Biochemist: The target is a pentapeptide repeat-containing protein from Chlorophyta, and the binder is a nanobody.
Target sequence: MKAPAPLSKGTSLLLGLAAAASTLTAPPAFAEARLPPIDRDPNRCERAYTGNTIGQANAVSDKILDLRQCNFTGKNLSGKVLSGALLKEATLPNSILRETVLTKAYAVGADFTGADMTNAVIDRVDFRKANLKDVIFANAVITGGQFEGANLEGALFDGALIGNEDAKRLCANPTLTKEGRADVGCRIK
Starting binder sequence: QVQLVESGGGSVQAGGSLRLSCAASGSFDDDWIFGWFRQAPGKEREGVAALDTLHGLEYYANSVKGRFTVSLDNAKNTVYLQMNSLKPEDTALYYCAAGPSGFKIKLEAEEYDYWGQGTQVTVSA

Co-folded model of the target and the binder:
Amino acid sequence: MKAPAPLSKGTSLLLGLAAAASTLTAPPAFAEARLPPIDRDPNRCERAYTGNTIGQANAVSDKILDLRQCNFTGKNLSGKVLSGALLKEATLPNSILRETVLTKAYAVGADFTGADMTNAVIDRVDFRKANLKDVIFANAVITGGQFEGANLEGALFDGALIGNEDAKRLCANPTLTKEGRADVGCRIK
Amino acid sequence: QVQLVESGGGSVQAGGSLRLSCAASGSFDDDWIFGWFRQAPGKEREGVAALDTLHGLEYYANSVKGRFTVSLDNAKNTVYLQMNSLKPEDTALYYCAAGPSGFKIKLEAEEYDYWGQGTQVTVSA
């Protein structure tokens, strides 16, 4: 059942006379999420090379991978299933992520500089503040992603599956360069 | 179909604590976000806290950060809101809600599909 009428009344009518300059309807904004403690498994970063079982539809492993702050510079993770992985501030420059599944990964602040994500499934990934400089998203599924504060300089999207709302957000990112803008279908000035 | 039943509301003096419970039933996958909302008399409903059950991410309104803690007991399929250092301005009807995972604004009611009936919290000065 739906809740009592959401936002239905009086929002604009409670005039804070003296506080008009500070009357923000409480937009919760992107409050920074509180993260669980980093997994103490000394082999947690190595589990990326095994992946989880999510390659099956709607199958998520019993335990998402905690890959926070792991270093995969230049490493080959092609074809691995890393759905739901915690990748906050992970380091993946020049990694090979072809056909990798990262659906719903939390990749805030991660460094993917120069990564090859050709044919990757990266729908609903949180890339806020990530470094995506020179990433190749050719033919990737990138729908539902978050890119606020991400560096998209040199990123390429030829053939990528991008929803209309996703394209608007990507085109609004000031770091997206000329070729990337053309790939996404942004209006050219 | 998802059903949500809140409990644990009541009256407490300022500085006190309460723990709200939200028992969830029905079909869930690991992708759901649970939210706590509140509505004080004459005010708009506002988001208080949320829990992304896939990643274990917790979200809080600035007004409750540091005082409230959201958590999940998977075995009981129950979401909790631990409310400490309660203030009179925390007086409200508190609602549990559930919605699909994503990074839309977690504390916006429009992102939640299922709602409980609410439990009253009253904090006296």
């Amino acid at each position: 059942m739906k809740a009592p009428a959401p936002l239905s009344k009086g929002t604009s009518l409670l005039l804070g006379l003296a506080a008009a300059a500070s009357t923000l309807t409480a937009p919760p904004a992107f409050a920074e999420a509180r993260l669980p403690p980093i997994d103490r498994d000394p082999n947690r970063c190595e589990r990326a090379y095994t992946g989880n079982t999510i390659g099956q539809a709607n199958a998520v492993s019993d335990k998402i991978l905690d890959l926070r702050q792991c270093n995969f510079t230049g490493k080959n993770l092609s074809g691995k299933v890393l759905s739901g992985a915690l990748l906050k501030e992970a380091t993946l420059p020049n990694s090979i992520l072809r056909e990798t599944v990262l659906t719903k990964a939390y990749a805030v602040g991660a460094d993917f500089t120069g990564a090859d994500m050709t044919n990757a499934v990266i729908d609903r990934v949180d890339f806020r503040k990530a470094n995506l400089k020179d990433v190749i998203f050719a033919n990737a599924v990138i729908t539902g992603g978050q890119f606020e504060g991400a560096n998209l300089e040199g990123a390429l999207f030829d053939g990528a599956l991008i929803g209309n709302e996703d394209a608007k957000r990507l085109c609004a990112n000031p770091t997206l360069t000329k070729e990337g803008r053309a790939d996404v279908g942004c209006r050219i000035k | 179909q998802v059903q949500l039943v809140e409990s644990g509301g009541g009256s407490v003096q300022a500085g006190g604590s309460l723990r709200l419970s939200c028992a969830a039933s029905g079909s869930f996958d690991d992708d759901w976000i649970f939210g706590w909302f509140r509505q004080a008399p004459g005010k708009e409903r506002e988001g208080v806290a949320a829990l992304d059950t896939l990643h274990g991410l917790e979200y809080y309104a600035n007004s409750v950060k540091g005082r409230f803690t959201v958590s999940l007991d998977n075995a009981k399929n129950t979401v909790y809101l631990q409310m400490n250092s309660l203030k009179p301005e925390d007086t409200a009807l508190y609602y549990c809600a559930a919605g699909p995972s994503g990074f839309k604004i977690k504390l916006e009611a429009e992102e939640y599909d299922y709602w409980g009936q609410g439990t009253q919290v009253t904090v006296s000065a």
Every structure and binding effect we discuss is a computed estimate, not a measurement, and would need experiments to confirm it. Step 1 combines three substitutions in the binder's CDR3 loop: Leu107 to Phe, Glu108 to Lys and Tyr112 to Arg. None of the old residues holds a steady contact with the target. Does the trio make the binder stick better?

Structural biologist: No, predicted binding stays roughly where it was, so the starting design remains the baseline. Counting residues sequentially along the chain, Phe107 now rests against the target's Phe30, while Lys108 and Arg112 still find no steady partner. The whole binder also shifts a little. The new aromatic contact probably adds little, or is offset by the other changes; the three were not separated.

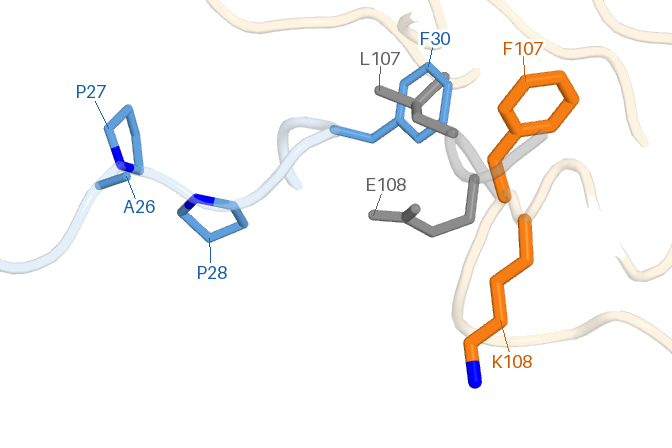
Close-up of Leu107 to Phe and Glu108 to Lys, with the old side chains in gray, the new ones in orange, and the target's Ala26, Pro27, Pro28 and Phe30 in blue. Throughout, dashed lines are the polar contacts of just the one model drawn; some don't hold up in repeat predictions, and the text doesn't count them.

Biochemist: Step 2 moves to CDR2, with Leu57 to Ile on the starting design. Leu57 lies against the target's Leu35 and Tyr106. Is the variant expected to keep, gain or lose binding?

Structural biologist: It is predicted to gain binding, and it becomes the new baseline. Ile57 keeps Leu35 and Tyr106 and adds the target's Ala33. The pose shifts, and nearby the binder's Tyr60 forms a backbone-to-backbone hydrogen bond with the target's Glu32, which Lys65 also touches. My inference is that the branched, greasy side chain fits this nonpolar patch slightly differently, though the shift may matter as much.

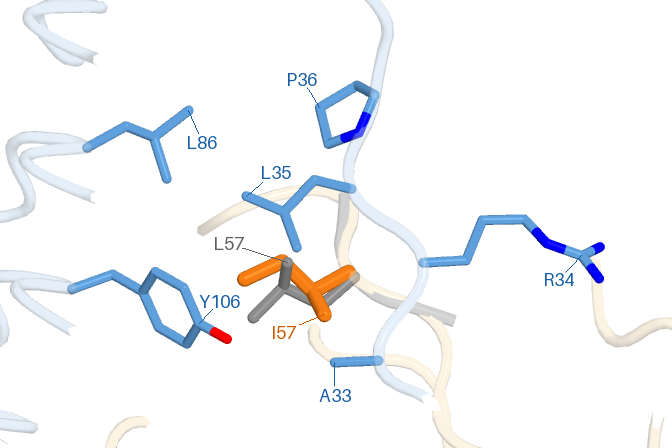
Close-up of Leu57 to Ile beside the target's Ala33, Leu35 and Tyr106.

Biochemist: Step 3 puts an acid at that position: Ile57 to Asp. The isoleucine touches the target's Ala33, Leu35 and Tyr106. Is this expected to increase affinity?

Structural biologist: No; a large decrease is expected, and the baseline keeps Ile57. The model no longer settles on a reliable placement for the binder, so there are no new contacts to read. The likely reason is that a charged side chain is poorly suited to a mostly nonpolar patch.

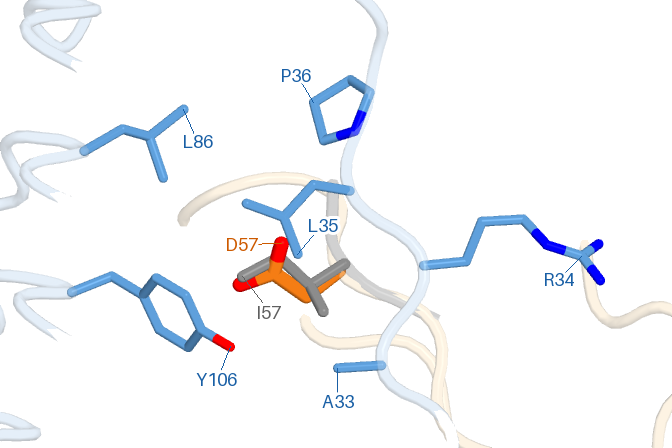
Close-up of Ile57 to Asp, with the variant laid onto the earlier design's pose near the target's Ala33, Leu35 and Tyr106.

Biochemist: Step 4 is His55 to Leu, also in CDR2. The histidine side chain hydrogen-bonds to the target's backbone at Gly84 and Lys104 and rests against Leu86 and Tyr106. Would leucine help the binder engage?

Structural biologist: No, it is expected to hinder engagement severely, so His55 stays in the baseline. Again, no dependable pose emerges. Leucine could still offer greasy contact, but its side chain cannot hydrogen-bond, and that loss is the likeliest explanation.

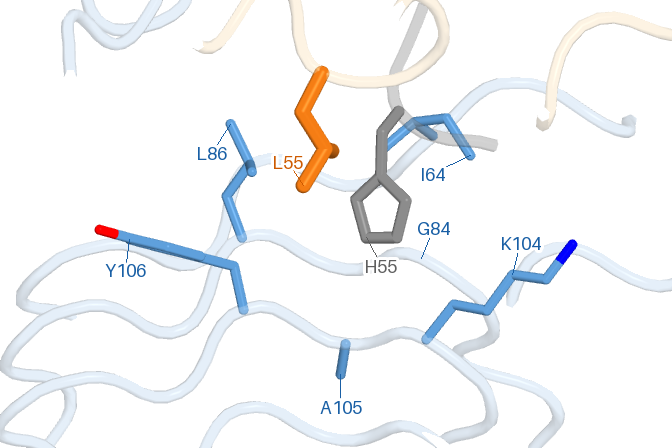
Close-up of His55 to Leu near the target's Gly84, Leu86, Lys104 and Tyr106.

Biochemist: Step 5 returns to position 57 with a smaller change, Ile57 to Val. The isoleucine still covers Ala33, Leu35 and Tyr106 on the target. Does valine make the binder stick better?

Structural biologist: No, it is predicted to make binding worse, and the baseline is unchanged. Val57 touches only Leu35. Elsewhere, the backbone of the binder's Phe103 gains a hydrogen bond to the target's Gln146, which evidently does not compensate. Valine is greasy but smaller, so it probably covers too little of the patch.

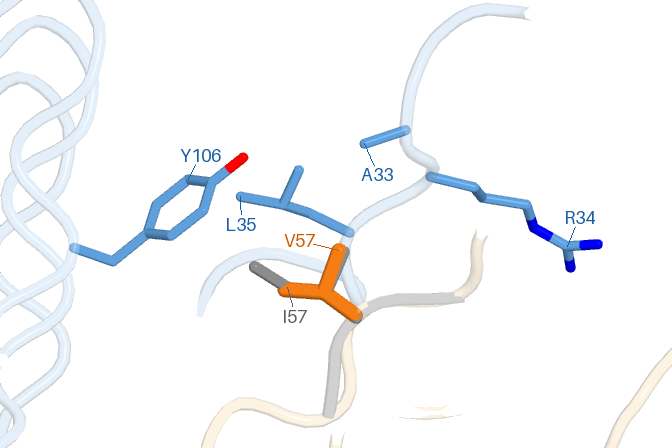
Close-up of Ile57 to Val, with the old binder laid onto the new pose near the target's Ala33, Leu35 and Tyr106.

Biochemist: Step 6 takes the neighbouring CDR2 residue, Gly56 to Asp. The glycine makes only slight contact with the target's Arg34 and Pro36. Should we expect binding to be kept, gained or lost?

Structural biologist: The prediction is that binding is kept at about the same level, so the baseline stays as it is. Asp56 lies against Pro36, and the pose shifts. Proline offers no charge to pair with the acid, which may be why the added contact brings no clear benefit.

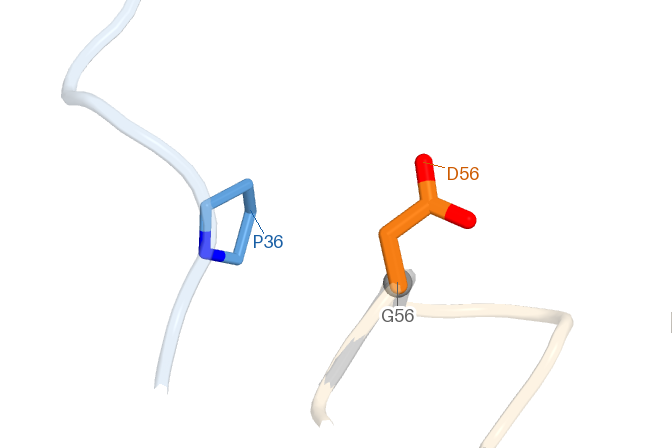
Close-up of Gly56 to Asp, with the old binder laid onto the new pose beside the target's Pro36.

Biochemist: Step 7 is Ser101 to Trp in CDR3. The serine only grazes the target's Lys104. Is the much larger side chain expected to increase affinity?

Structural biologist: Yes, an increase is expected, and Trp101 enters the baseline. It lies across the target's Lys104 and Arg124. The pose shifts, bringing the binder's Phe103 against Val125 and Asp126 as well, although His55 loses its hydrogen bond to the backbone of Gly84. The broad aromatic surface probably covers those two long, positively charged side chains better than serine could.

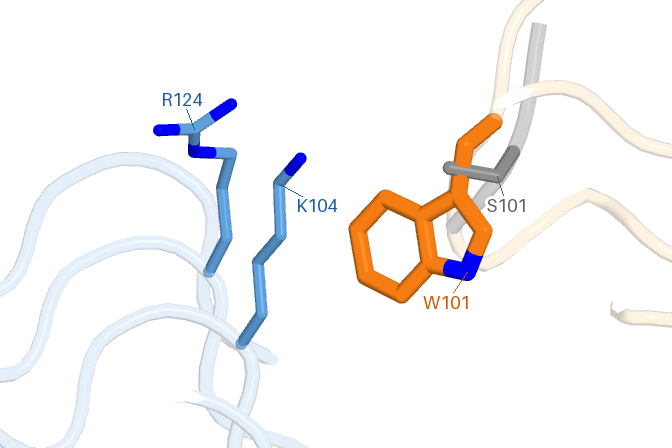
Close-up of Ser101 to Trp, with the old binder laid onto the new pose near the target's Lys104 and Arg124.

Biochemist: Step 8 changes Phe103 to Asp, also in CDR3. In the current baseline, the phenylalanine touches the target's Arg124, Val125, Asp126, Gly145 and Gln146. Would aspartate help engagement?

Structural biologist: No, engagement is predicted to be essentially unaffected, and Phe103 remains in the baseline. Asp103 has no steady target contact, but the pose shifts and His55 recovers its hydrogen bond to the backbone of Gly84. That recovery may offset the lost contacts, which suggests that Phe103 contributes less than its many neighbours imply.

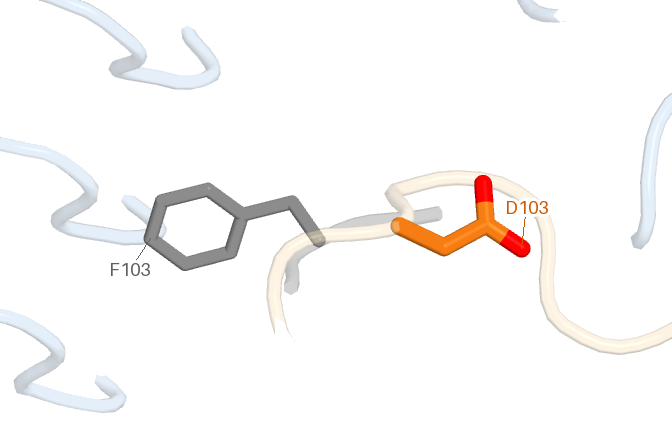
Close-up of Phe103 to Asp, with the old binder laid onto the new pose and no target residue close enough to be drawn.

Biochemist: Step 9 joins Asp31 to Phe in CDR1, Gly56 to Ser in CDR2 and Glu108 to Arg in CDR3. Asp31 forms a salt bridge with the target's Lys104, Gly56 lightly meets Arg34 and Pro36, and Glu108 grazes Pro28. Does this set make the binder stick better?

Structural biologist: No, binding is predicted to become far worse, and none of the three is carried forward. The model gives no trustworthy pose. Losing the negative charge opposite Lys104 is a plausible contributor, but the combination cannot show which substitution does the damage.

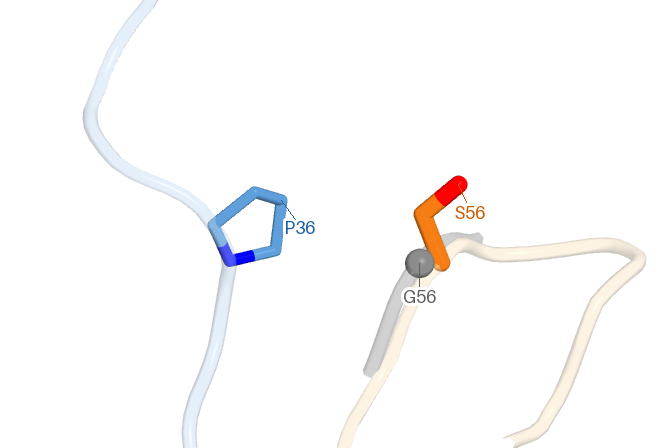
Close-up of Gly56 to Ser, with the variant laid onto the earlier design's pose beside the target's Pro36.

Biochemist: Step 10 is a single CDR2 substitution, Leu54 to Ile. The leucine rests against the target's Lys104. Is binding likely to be kept, gained or lost?

Structural biologist: It is predicted to be lost to a plain but not drastic degree, so Leu54 stays in the baseline. Ile54 still rests against Lys104, though the pose shifts. The listed contacts do not explain the decline.

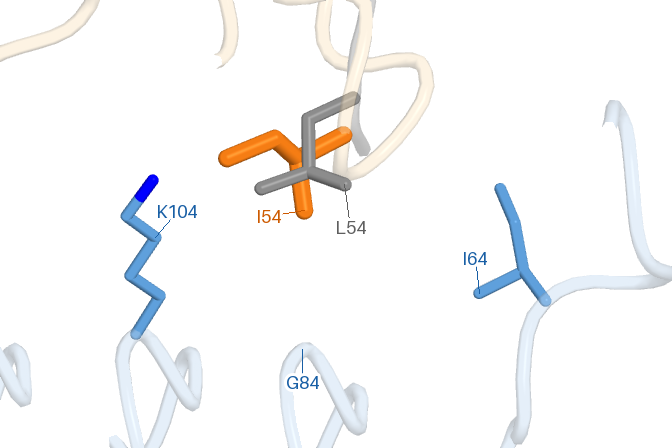
Close-up of Leu54 to Ile near the target's Ile64, Gly84 and Lys104.

Biochemist: Step 11 makes three CDR3 substitutions: Phe103 to Pro, Lys104 to His and Leu107 to Ile. Phe103 touches the target's Arg124, Val125, Asp126, Gly145 and Gln146; the binder's Lys104 has no steady contact; Leu107 meets Ala31. Is affinity expected to increase?

Structural biologist: Yes, an increase is expected, and all three join the baseline. Pro103 keeps the same five neighbours. The binder's His104 hydrogen-bonds to the target's backbone at Gly144 and Gly145, and also to Gln146 and Arg169. Ile107 meets Phe30. With the pose shifted, His55 regains its bond to the Gly84 backbone, and Tyr60 pairs backbone-to-backbone with Ala31. The new polar contacts of His104 are a likely source of the gain, but the trio was not separated.

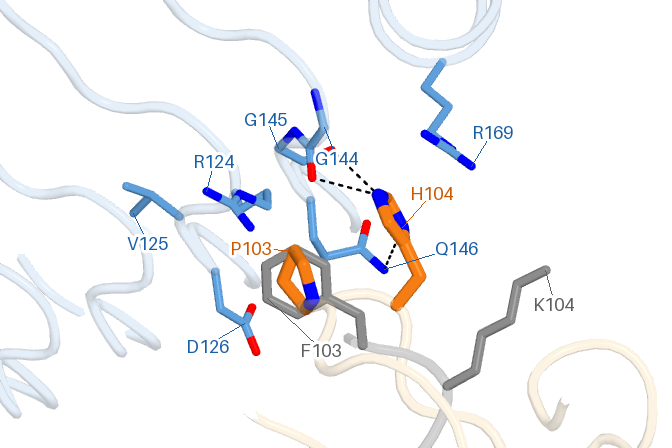
Close-up of Phe103 to Pro and Lys104 to His near the target's Arg124, Asp126, Gly144, Gly145, Gln146 and Arg169.

Biochemist: Step 12 asks about Pro103 to Arg. The proline holds those same five contacts, from Arg124 to Gln146. Would arginine help the binder engage?

Structural biologist: No, it is expected to hinder engagement, so Pro103 stays in the baseline. Arg103 leaves all five neighbours and lies against the target's Gly144 and Arg169 instead. Two positive charges now sit close together, and their repulsion is a likely part of the cost.

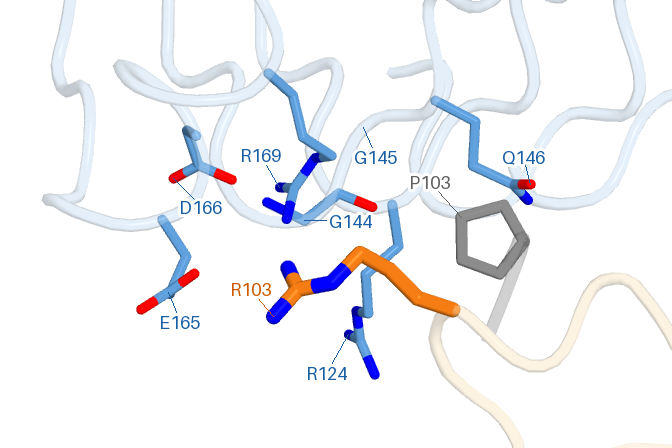
Close-up of Pro103 to Arg near the target's Gly144, Gly145, Gln146 and Arg169.

Biochemist: Step 13 alters three CDR2 residues: Gly56 to Pro, Ile57 to Gly and Tyr59 to Phe. Gly56 only skims Arg34 and Pro36, Ile57 covers Ala33, Leu35 and Tyr106, and Tyr59 rests against Ala33. Does the binder stick better?

Structural biologist: No, the prediction is far worse binding, and the baseline keeps all three original residues. No reliable pose is found. Glycine removes the greasy side chain at position 57, a plausible contributor, but the effects of the other two changes cannot be separated from it.

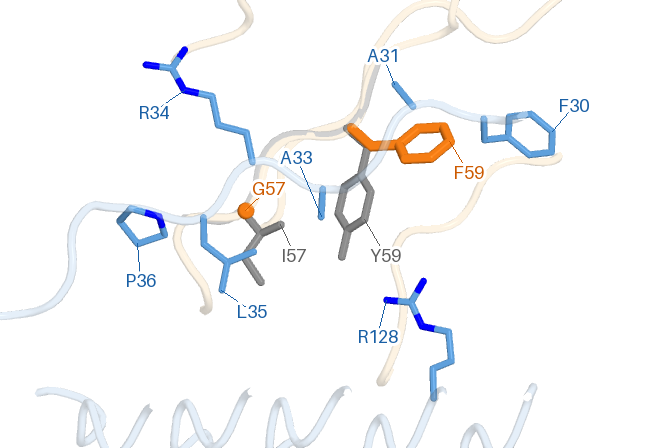
Close-up of Ile57 to Gly and Tyr59 to Phe, with the variant laid onto the earlier design's pose near the target's Ala33, Leu35 and Pro36.

Biochemist: Step 14 adjusts polar residues: Asp30 to Glu and Asp31 to Asn in CDR1, with Glu58 to Asp in CDR2. Asp30 forms salt bridges with the target's Lys104 and Arg124, and Asp31 with Lys104. Glu58 forms one with Arg34, rests against it and pairs with its backbone. Is binding kept, gained or lost?

Structural biologist: It is predicted to be lost, and the three acids stay as they were in the baseline. Glu30 only brushes Arg124, Asn31 keeps a hydrogen bond to Lys104, and Asp58 retains just the backbone pairing with Arg34. Weaker charge pairing is the likely common thread, with no way to apportion the loss.

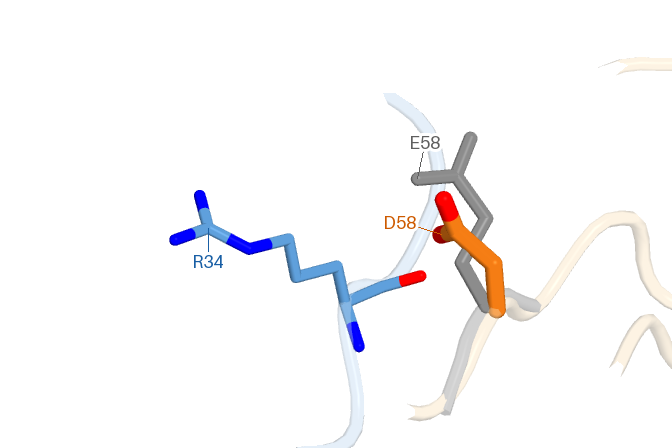
Close-up of Glu58 to Asp, with the old binder laid onto the new pose beside the target's Arg34.

Biochemist: Step 15 combines Gly56 to Ala in CDR2 with Trp101 to Phe and Pro103 to Val in CDR3. Gly56 has its usual faint contact with Arg34 and Pro36, Trp101 covers Lys104 and Arg124, and Pro103 has its five neighbours. Is an increase in affinity expected?

Structural biologist: No; no real change is expected, and the baseline stands. Ala56 behaves like the glycine, and Phe101 still covers Lys104 and Arg124. Val103 keeps Asp126, Gly145 and Gln146 but loses Arg124 and Val125. Phenylalanine probably preserves enough of the aromatic contact, though the combined result could hide opposing effects.

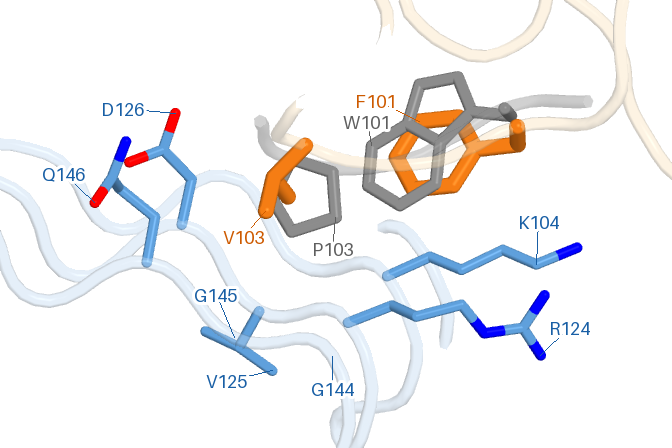
Close-up of Trp101 to Phe and Pro103 to Val near the target's Lys104, Arg124, Asp126, Gly145 and Gln146.

Biochemist: Step 16 makes three more CDR3 substitutions: Ile107 to Val, Ala109 to Pro and Tyr112 to Phe. Ile107 touches the target's Phe30; the other two have no steady contact. Would this help engagement?

Structural biologist: Yes, it is expected to help, and all three enter the baseline. Val107 still meets Phe30, while Pro109 and Phe112 remain without steady target contact. The pose shifts, and the binder's framework residue Asn62 gains a side-chain hydrogen bond to the backbone of Pro28 and a backbone-to-backbone one with Ala29. The benefit therefore seems indirect, and which substitution brings it is unresolved.

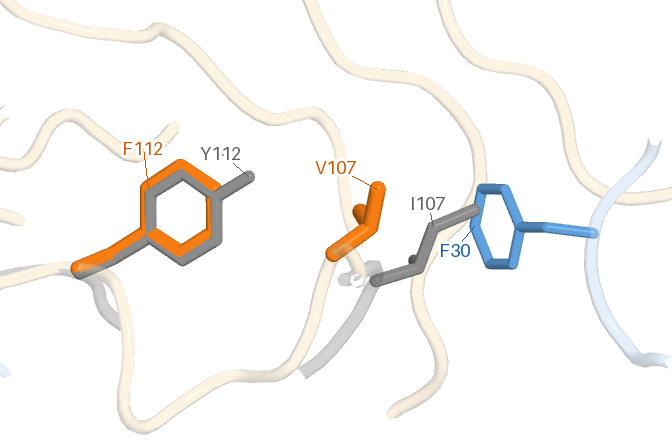
Close-up of Ile107 to Val and Tyr112 to Phe, with the old binder laid onto the new pose near the target's Phe30.

Biochemist: Step 17 pairs Ile57 to Thr in CDR2 with Phe112 to Lys and Tyr114 to Gln in CDR3. Ile57 now touches Leu35 and Tyr106, while Phe112 and Tyr114 have no steady contact. Does the binder stick better?

Structural biologist: No, binding is predicted to be far worse, so the baseline is unchanged. Thr57 keeps Leu35 but loses Tyr106; Lys112 and Gln114 gain nothing steady. After a shift, Pro103 touches Val125 and Gly145, and His104 bonds to the Gly145 backbone. However, Asn62 loses both its hydrogen bonds and Ala61 loses Phe30. Threonine's smaller, more polar side chain probably suits the greasy patch less well, but the CDR3 changes may share the blame.

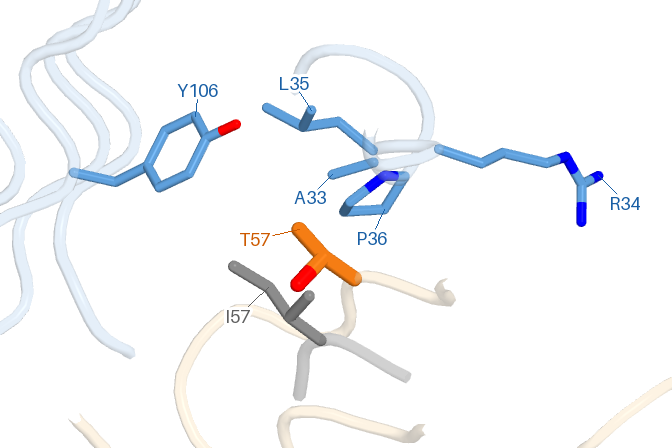
Close-up of Ile57 to Thr near the target's Leu35 and Tyr106.

Biochemist: Which design stands as the overall best, and what does this target want from a binder?

Structural biologist: The best is the baseline set at step 16, predicted to bind far better than the starting design.
Final binder sequence: QVQLVESGGGSVQAGGSLRLSCAASGSFDDDWIFGWFRQAPGKEREGVAALDTLHGIEYYANSVKGRFTVSLDNAKNTVYLQMNSLKPEDTALYYCAAGPWGPHIKVEPEEFDYWGQGTQVTVSA

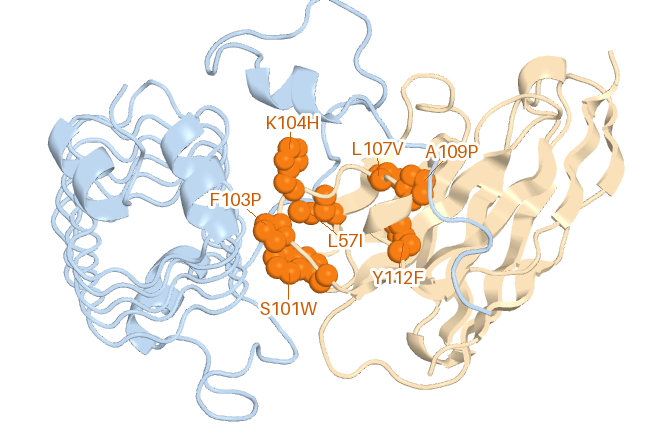
The whole final complex, with the target in pale blue, the binder in pale orange, and the side chains that differ from the start as orange spheres.

Structural biologist: The predictions favor a greasy side chain at position 57, against Leu35 and Tyr106. Isoleucine does best there; leucine and valine fall behind it, aspartate fails badly, and glycine and threonine appear only in failing combinations. Beside it, His55 looks important for its hydrogen bonds to the target's backbone, and leucine is a poor replacement. Leu54 is preferred over isoleucine, for reasons the contacts leave open.

Acids suit the positive residues: Asp30 and Asp31 face Lys104, with Asp30 also reaching Arg124, and Glu58 faces Arg34. Sets that alter these acids are predicted to lose binding, though their individual shares are unknown. At position 101, a large aromatic side chain is favored over serine; tryptophan is the tested gain, and phenylalanine may serve.

Position 103 tolerates several side chains, but arginine is best avoided near Arg169. His104 offers useful polar contacts, and a modest greasy residue at 107 can meet Phe30, though both arrived in combinations. Finally, the predictions favor preserving the framework edge around Asn62, which meets the stretch from Pro28 to Ala31: a change that touches nothing itself can still shift the pose and alter those contacts.